# Reading the interface between a minibinder and TusD

The starting design is a 76-residue minibinder modelled against TusD, a sulfurtransferase complex subunit from an Oceanospirillaceae bacterium.

Target sequence: MPNLTTVKPSAPNTGSLTYTIVVRCGADQQSQALSAFCFTKELLLQGHQVIRVFFYQQGVYLASGLKVMPQDETNLTTLWQQLSIDHDLELGVCIAAALQAGVVDQQEANRYELRGDNLAARFTLVGLGQLAAASAECDRLVSFGG

Starting binder: SSEARKKLLDLLEKGDGTKKEYEKGIKDFLKENGLSEKVASDLAKHAADVVFAHNPPDGLDATFFINFFKSLVELN

This is the structural model for those sequences.
């Protein structure tokens, strides 16, 4: 099946909703990665709540602070960081997928005796339990990529 | 307002479009706003799925989606 956006059914709504956003893509599916950011930003501007953004699979690469973007290409890492600052938005990154991809924070770099860490500011390594909890709590879950 | 914008807004407000109708409307809007055929086609394919899953009355309104599409133009 193609990577389609997934949404759980919602009750009729006359106000704001709560969302969990899952980002399973980055440079490998640039259009969908841009859509995830733009969709999330508009939710926040319209007064909806975004409980968490969860970066998984290829999406974990968006949380690396050690990327060099070609000239004139959008840097989604910087855009997500600014959105997190502006709205106090939680940016969770699947720890198992991140470590496998070489995206690590200071704690994991020390634990595995790695030469350094590369997790960009505002991103945190979290377990899949955070996604499960957010999915159970939110009105809607929207997935991009995969 | 442009012709593509007006057609897309009407489609979104009615809320009864097919995925293909949303895809064409979004692509036309993005192209009118300066995106290449390739970029507009790629964005519209995925964005149509988002619209179809969230369109009124059970989802997000037409203003939300127009602003979402304008953001896609701005980043490309």
């Amino acid at each position: 099946m193609p990577n389609l956006t997934t949404v759980k059914p919602s009750a009729p709504n006359t106000g704001s909703l709560t969302y969990t956003i899952v980002v399973r893509c980055g440079a490998d599916q640039q259009s969908q990665a841009l859509s995830a950011f733009c969709f999330t930003k508009e939710l926040l501007l319209q007064g909806h709540q975004v409980i968490r953004v969860f970066f998984y699979q290829q999406g974990v690469y968006l949380a690396s602070g050690l990327k060099v973007m070609p000239q004139d290409e959008t840097n989604l890492t910087t855009l997500w960081q600014q959105l997190s600052i502006d709205h106090d938005l939680e940016l969770g990154v699947c720890i198992a997928a991140a470590l496998q991809a070489g995206v690590v924070d200071q704690q994991e770099a020390n634990r595995y005796e790695l030469r350094g860490d590369n997790l960009a500011a505002r991103f945190t390594l979290v377990g899949l339990g955070q996604l499960a909890a957010a999915s159970a709590e939110c009105d809607r879950l929207v997935s991009f990529g995969g | 307002s442009s012709e593509a914008r007006k057609k897309l807004l009407d489609l979104l407000e009615k809320g009864d479009g097919t995925k293909k109708e949303y895809e064409k409307g979004i692509k036309d809007f993005l192209k009118e706003n300066g995106l290449s055929e390739k970029v507009a086609s790629d964005l519209a394919k995925h964005a149509a799925d988002v619209v179809f899953a969230h369109n009124p009355p059970d989802g997000l309104d037409a203003t939300f989606f127009i602003n979402f599409f304008k953001s896609l133009v701005e980043l490309n």

The binder sits on TusD with its third and fourth helices and the loop between them. Along helix 3, Leu43 and His46 meet target Ser31 and Gln32, while Val50 and His54 reach target Phe39, Phe144 and Val142. In the loop, Asp58 makes a backbone hydrogen bond with target Arg140, and Leu60 touches target Phe39 and His48. Helix 4 lays Phe64, Asn67, Phe68, Ser71, Leu72 and Leu75 along the target helix bearing Leu34, Cys38, Phe39 and Glu42.

Every structure and change in binding here is computed, not measured. Each variant mutates the running best, initially the starting design, and is compared with it.

## 1. Positions 54, 64, 68 and 71

Problem: Does mutating histidine 54 to leucine, phenylalanine 64 to methionine, phenylalanine 68 to arginine and serine 71 to isoleucine make the binder stick better?

Solution: No, predicted binding is much worse. Both phenylalanines cover target Phe39 in the starting design, but the variant cannot be placed reliably. Putting charged arginine against that nonpolar surface may be costly, though no mutation can be singled out.

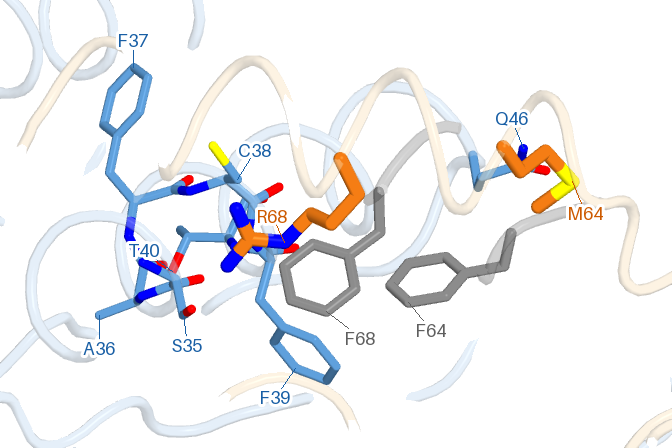
Phenylalanine 68 to arginine and phenylalanine 64 to methionine near target Cys38 and Phe39, with the variant overlaid on the earlier pose (old side chains gray, new orange, target blue). Throughout, dashed lines are the polar contacts of just the one model drawn; a bond that most other predictions lack is treated as absent in the text.

## 2. Position 57

Problem: Could proline 57 to glutamate give a tighter hold?

Solution: No, the predicted hold stays similar. The loop proline has no lasting contact, and glutamate only grazes target Arg140. The binder shifts, gaining contacts with target Met1 and Pro2 but losing those with Val142 and the hydrogen bond to Arg140, perhaps an even trade.

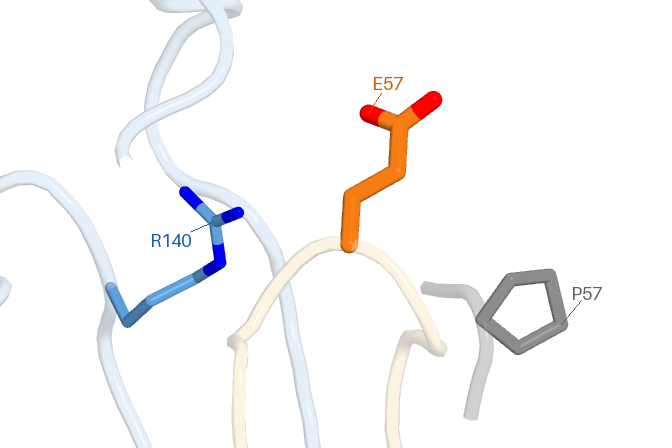
Proline 57 to glutamate beside target Arg140, with the old binder overlaid on the new pose.

## 3. Position 64

Problem: After phenylalanine 64 to tyrosine, how well does the design bind?

Solution: Probably far less well. Tyrosine keeps the packing against target Phe39, Glu42 and Leu43, reaches Gln46 and hydrogen-bonds to the Phe39 backbone. These contacts do not explain the loss, although burying a hydroxyl may cost more than its bond repays.

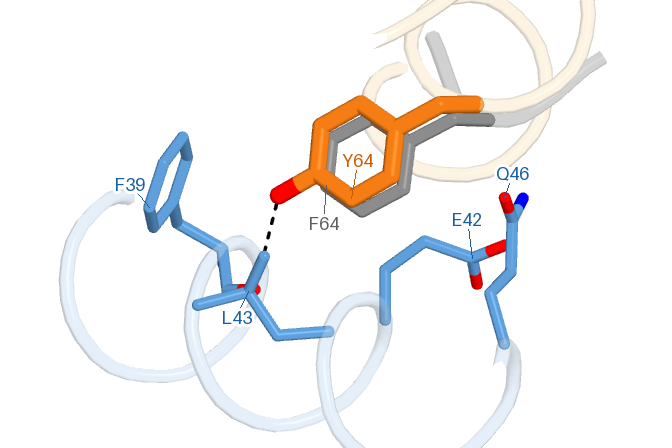
Phenylalanine 64 to tyrosine among target Phe39, Glu42, Leu43 and Gln46.

## 4. Position 64

Problem: If we mutate phenylalanine 64 to isoleucine, does binding go down?

Solution: Yes, it is predicted to drop sharply. The ring's packing on target Phe39, Glu42 and Leu43 gives way to an uncertain binding arrangement. Isoleucine is nonpolar but shorter and branched near the backbone, which suggests that hydrophobicity alone is insufficient here.

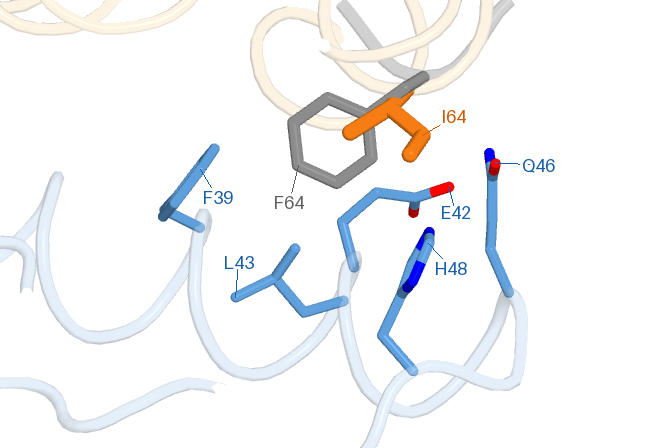
Phenylalanine 64 to isoleucine near target Phe39, Glu42 and Leu43.

## 5. Positions 59, 60, 64 and 72

Problem: Do glycine 59 to serine, leucine 60 to phenylalanine, phenylalanine 64 to tyrosine and leucine 72 to methionine improve binding?

Solution: No, they make predicted binding much worse. The original residues meet the target from Arg140 and His48 across to Cys38, whereas the variant has no dependable placement. Tyr64 is harmful alone and may account for this, leaving the other mutations unresolved.

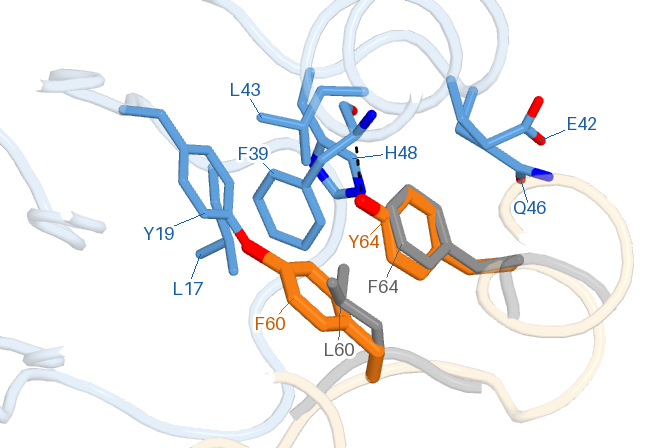
Phenylalanine 64 to tyrosine and leucine 60 to phenylalanine near target Phe39, Leu43 and His48.

## 6. Position 46

Problem: Could histidine 46 to alanine tighten the binder's grip?

Solution: Yes, the predicted grip is tighter. Histidine rests on target Gln32, while alanine touches both Gln32 and Ser31. Elsewhere, binder Leu43 and Leu72 reach target Leu34, and Asp58 forms a salt bridge with target Arg140. The small methyl group plausibly lets helix 3 settle closer. This variant becomes the running best.

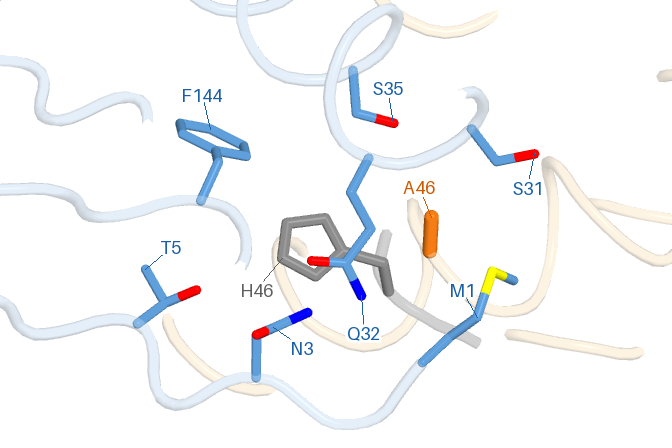
Histidine 46 to alanine beside target Ser31 and Gln32.

## 7. Positions 50, 64, 68 and 72

Problem: After valine 50 to leucine, phenylalanine 64 to glutamine, phenylalanine 68 to valine and leucine 72 to methionine, how well does it bind?

Solution: Probably about as well as before. Leu50 still covers target Phe39 and Phe144. Gln64 leaves target Phe39 and Leu43 but hydrogen-bonds to Gln46. Val68 trades target Ser35 for Glu42, Met72 adds Ser35, and binder Gly59 gains a backbone hydrogen bond with target His48. These gains may offset the missing rings, so Phe64 is replaceable in at least one combination. The running best stands.

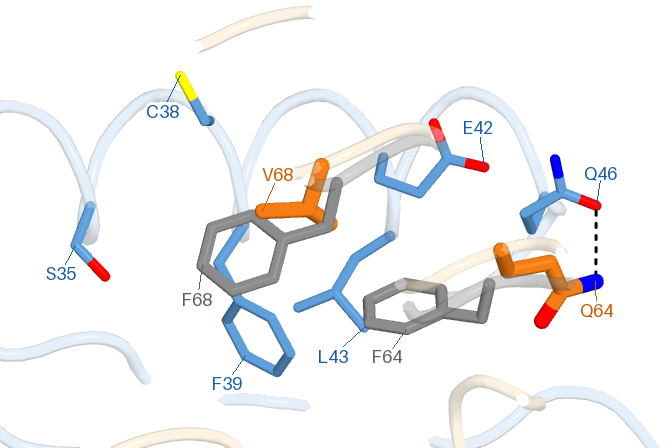
Phenylalanine 64 to glutamine and phenylalanine 68 to valine near target Cys38, Phe39, Glu42 and Gln46.

## 8. Position 58

Problem: If we mutate aspartate 58 to proline, does binding fall?

Solution: Yes, steeply, in the prediction. The loop's salt bridge with target Arg140 gives way to a backbone hydrogen bond. The binder also shifts, taking Leu43 and Ala46 off target Ser31. Losing the charge pair without a replacement may explain the fall.

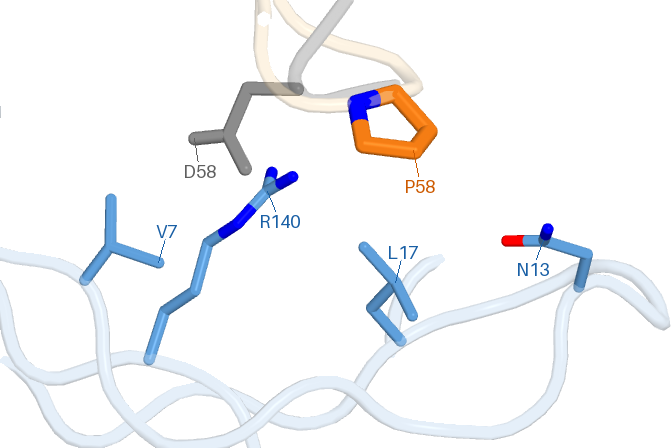
Aspartate 58 to proline near target Leu17 and Arg140.

## 9. Positions 43, 58, 60 and 68

Problem: Do leucine 43 to phenylalanine, aspartate 58 to glutamate, leucine 60 to isoleucine and phenylalanine 68 to leucine make it stick better?

Solution: No, computed binding is far weaker. Phe43 keeps target Ser31 and Leu34, but the binder moves, Ile60 loses target His48, and Leu68 loses target Ser35. Glu58 keeps the negative charge yet only brushes target Arg140, suggesting that a salt bridge also needs the right geometry. The blame cannot be divided.

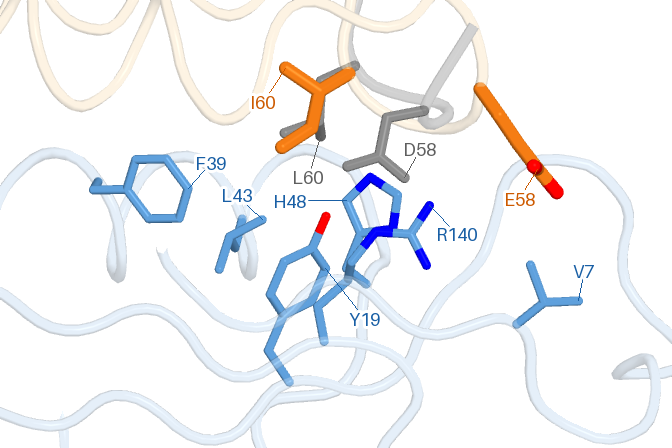
Aspartate 58 to glutamate and leucine 60 to isoleucine near target Phe39, His48 and Arg140.

## 10. Position 45

Problem: Could lysine 45 to tyrosine strengthen the hold?

Solution: No, the modelled hold is similar. Neither side chain at this helix 3 position stays in contact with TusD, so exchanging a charge for a ring presumably has little to act on.

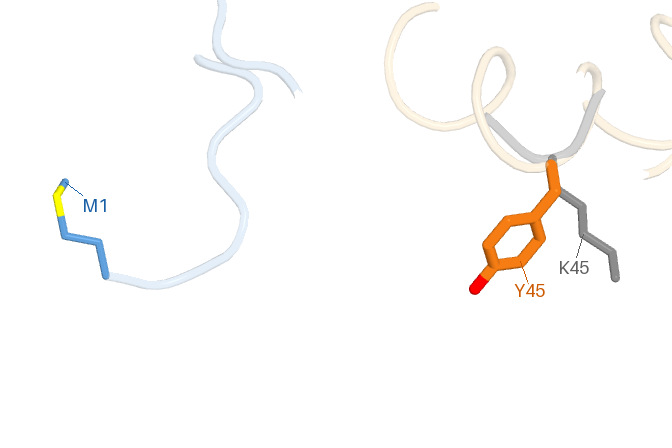
Lysine 45 to tyrosine, shown with target Met1.

## 11. Position 43

Problem: After leucine 43 to tyrosine, how well does the design bind?

Solution: Probably about as well. Both residues lie against target Ser31 and Leu34. This part of helix 3 apparently has room for a ring but offers it no new partner.

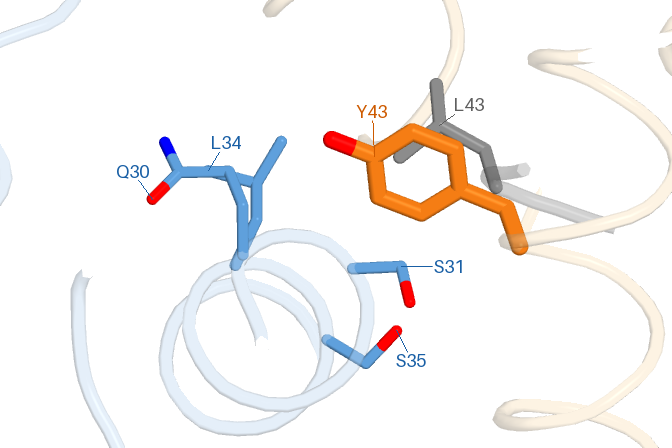
Leucine 43 to tyrosine beside target Ser31 and Leu34.

## 12. Positions 43, 50, 57 and 58

Problem: With leucine 43 to asparagine, valine 50 to isoleucine, proline 57 to glutamate and aspartate 58 to proline, does binding go down?

Solution: No, predicted binding goes up. Glu57 takes over the salt bridge with target Arg140, while Pro58 hydrogen-bonds to that arginine through the backbone, as Gly59 now does to target His48. Ile50 keeps target Phe39 and Phe144. Asn43 only skims target Ser31 and Leu34, and binder Leu60 loses its packing.

Pro58 is harmful alone, so the neighboring acid may compensate for the lost aspartate, although no mutation is isolated here. All four are carried into the new running best.

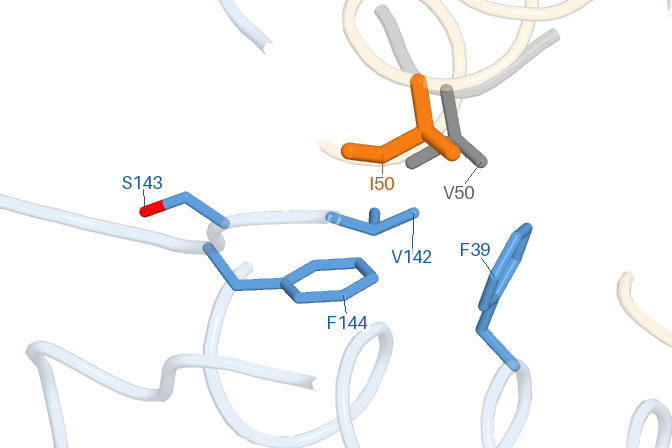
Valine 50 to isoleucine near target Phe39, Val142 and Phe144.

## 13. Positions 43, 49, 57 and 71

Problem: Do asparagine 43 to glutamine, aspartate 49 to lysine, glutamate 57 to lysine and serine 71 to glutamate improve binding?

Solution: No, predicted binding stays roughly where it is. Lys57 still touches target Arg140 but cannot pair with its like charge. In possible compensation, Gln43 hydrogen-bonds to target Ser35 and the Ser31 backbone, Lys49 bonds to the target Gly146 backbone, and Glu71 forms a salt bridge with target Lys41. None is kept.

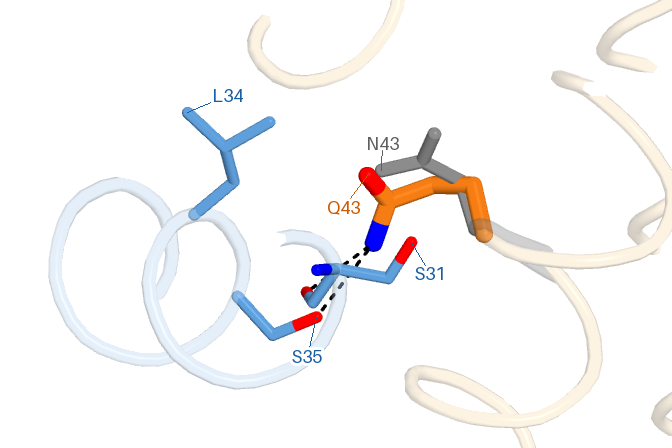
Asparagine 43 to glutamine beside target Ser31, Leu34 and Ser35.

## 14. Position 67

Problem: Could asparagine 67 to isoleucine give a tighter hold?

Solution: No, the predicted hold is much looser. Asparagine on helix 4 hydrogen-bonds to target Glu42, whereas isoleucine can only lean against it. Covering a carboxylate without giving it a partner is a likely cost. Binder Pro58 also loses its bond to target Arg140.

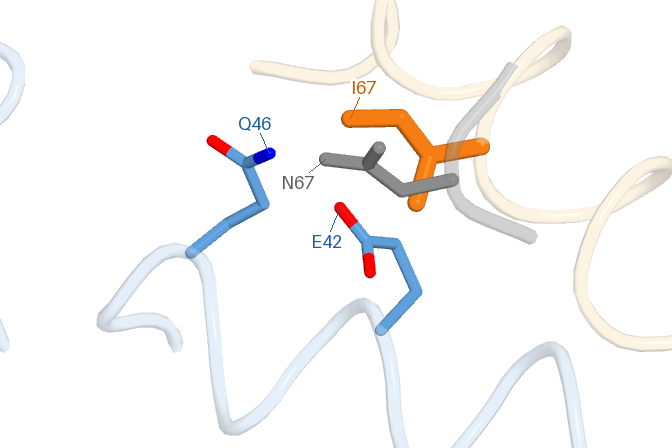
Asparagine 67 to isoleucine near target Glu42 and Gln46.

## 15. Positions 50, 54, 57 and 72

Problem: After isoleucine 50 to valine, histidine 54 to leucine, glutamate 57 to aspartate and leucine 72 to isoleucine, how well does it bind?

Solution: Probably much as before. Val50 keeps target Phe39 and Phe144, Leu54 moves from target Val142 to Phe39, and Ile72 keeps target Cys38 but loses Leu34. Asp57 preserves the salt bridge with target Arg140, although Pro58's bond goes. The main chemical pairings survive, which may explain the tolerance.

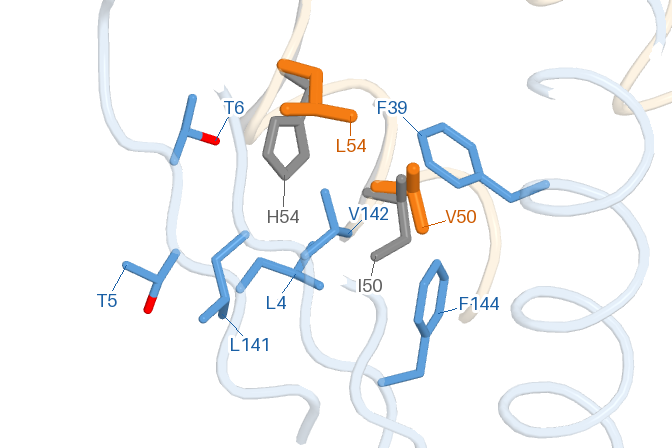
Isoleucine 50 to valine and histidine 54 to leucine near target Phe39, Val142 and Phe144.

## 16. Positions 42, 47, 57 and 64

Problem: If we mutate aspartate 42 to glutamate, alanine 47 to leucine, glutamate 57 to glutamine and phenylalanine 64 to leucine, does binding drop?

Solution: Yes, the computed drop is large. Binder positions 42 and 47 make little contact either way, and Leu64 keeps the ring's neighbors. Neutral Gln57 leaves target Arg140 for Asn13. The binder shifts: His54 turns to target Tyr19 and Arg140, Ala46 loses target Ser31, and Ile50 loses target Phe39. The missing charge and ring could both contribute.

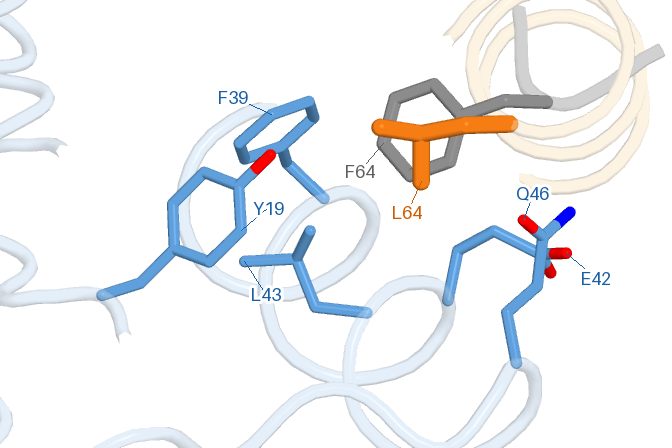
Phenylalanine 64 to leucine among target Phe39, Glu42, Leu43 and Gln46.

## 17. Position 75

Problem: Does leucine 75 to tryptophan make the binder stick better?

Solution: No, predicted binding hardly changes. At the end of helix 4, tryptophan keeps target Leu34, Phe37 and Leu79 and the backbone hydrogen bond with Thr74, but loses Cys38. The extra bulk seems to be accommodated without reward.

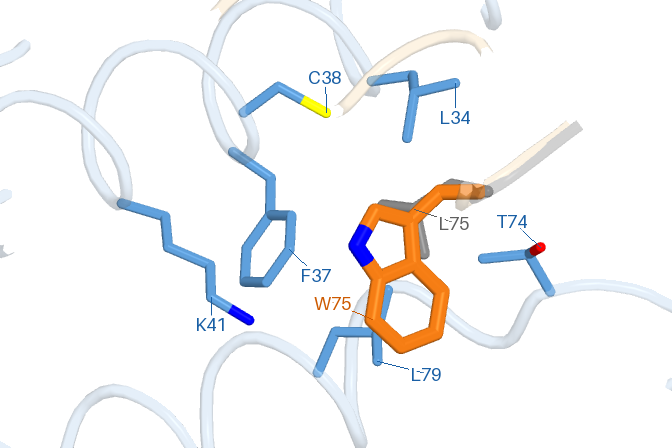
Leucine 75 to tryptophan near target Leu34, Phe37, Thr74 and Leu79.

## 18. Position 75

Problem: Could leucine 75 to asparagine tighten the hold?

Solution: No, the expected hold stays similar. Asparagine gives up target Phe37, Cys38 and Leu79, keeping Leu34 and the backbone bond with Thr74. Since large and polar replacements both pass, this side chain probably contributes less than its contacts suggest.

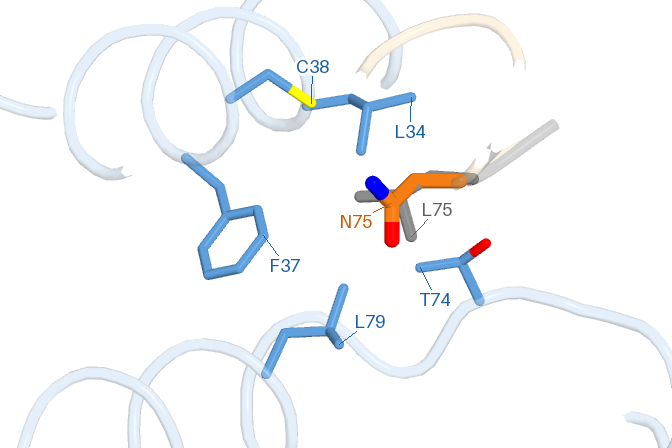
Leucine 75 to asparagine near target Leu34, Phe37, Cys38 and Thr74.

## 19. Position 50

Problem: After isoleucine 50 to valine, how well does the design bind?

Solution: Probably about as well as before. Both branched side chains meet target Phe39 and Phe144, though binder Pro58 loses its bond with target Arg140. Isoleucine's extra carbon is therefore unlikely to explain variant 12's gain by itself. The running best keeps Ile50.

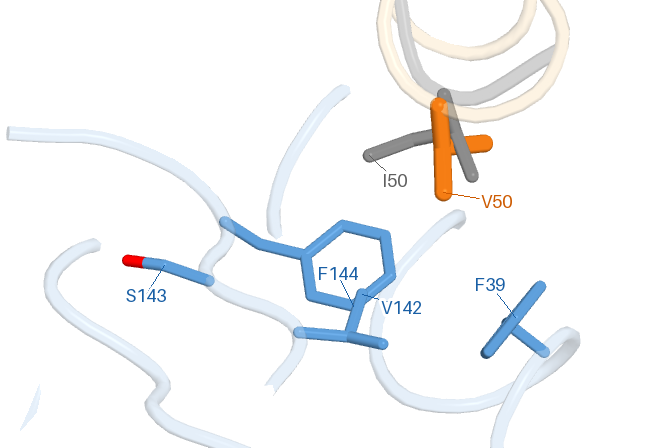
Isoleucine 50 to valine near target Phe39, Val142 and Phe144.

## What TusD wants from a binder

The overall best is variant 12, which carries Asn43, Ala46, Ile50, Glu57 and Pro58. It has a confidently modelled interface and is predicted to bind far better than the starting design.

Final binder: SSEARKKLLDLLEKGDGTKKEYEKGIKDFLKENGLSEKVASDNAKAAADIVFAHNPEPGLDATFFINFFKSLVELN

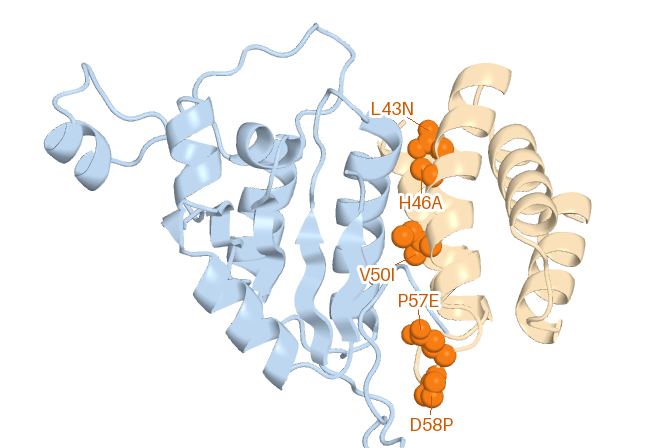
The final complex, with the target pale blue, the binder pale orange and side chains that differ from the start as orange spheres.

On helix 3, the predictions favor a small residue at binder position 46, against target Ser31 and Gln32, and a branched nonpolar one at 50, against target Phe39 and Phe144. In the loop, they favor an acid placed to reach target Arg140, either Asp58 or Glu57 alongside Pro58. The one variant that gives up this salt bridge without a predicted loss gains polar bonds elsewhere.

On helix 4, they favor phenylalanine at 64, over target Phe39 and Leu43, and a hydrogen-bond donor such as asparagine at 67, facing target Glu42. Phe68 and Leu72 cover target Cys38, although neither is tested alone. Binder positions 43, 45 and 75 appear tolerant.

The predictions argue against tyrosine or isoleucine as lone replacements at 64, isoleucine at 67, and proline at 58 when nothing makes up for the lost salt bridge.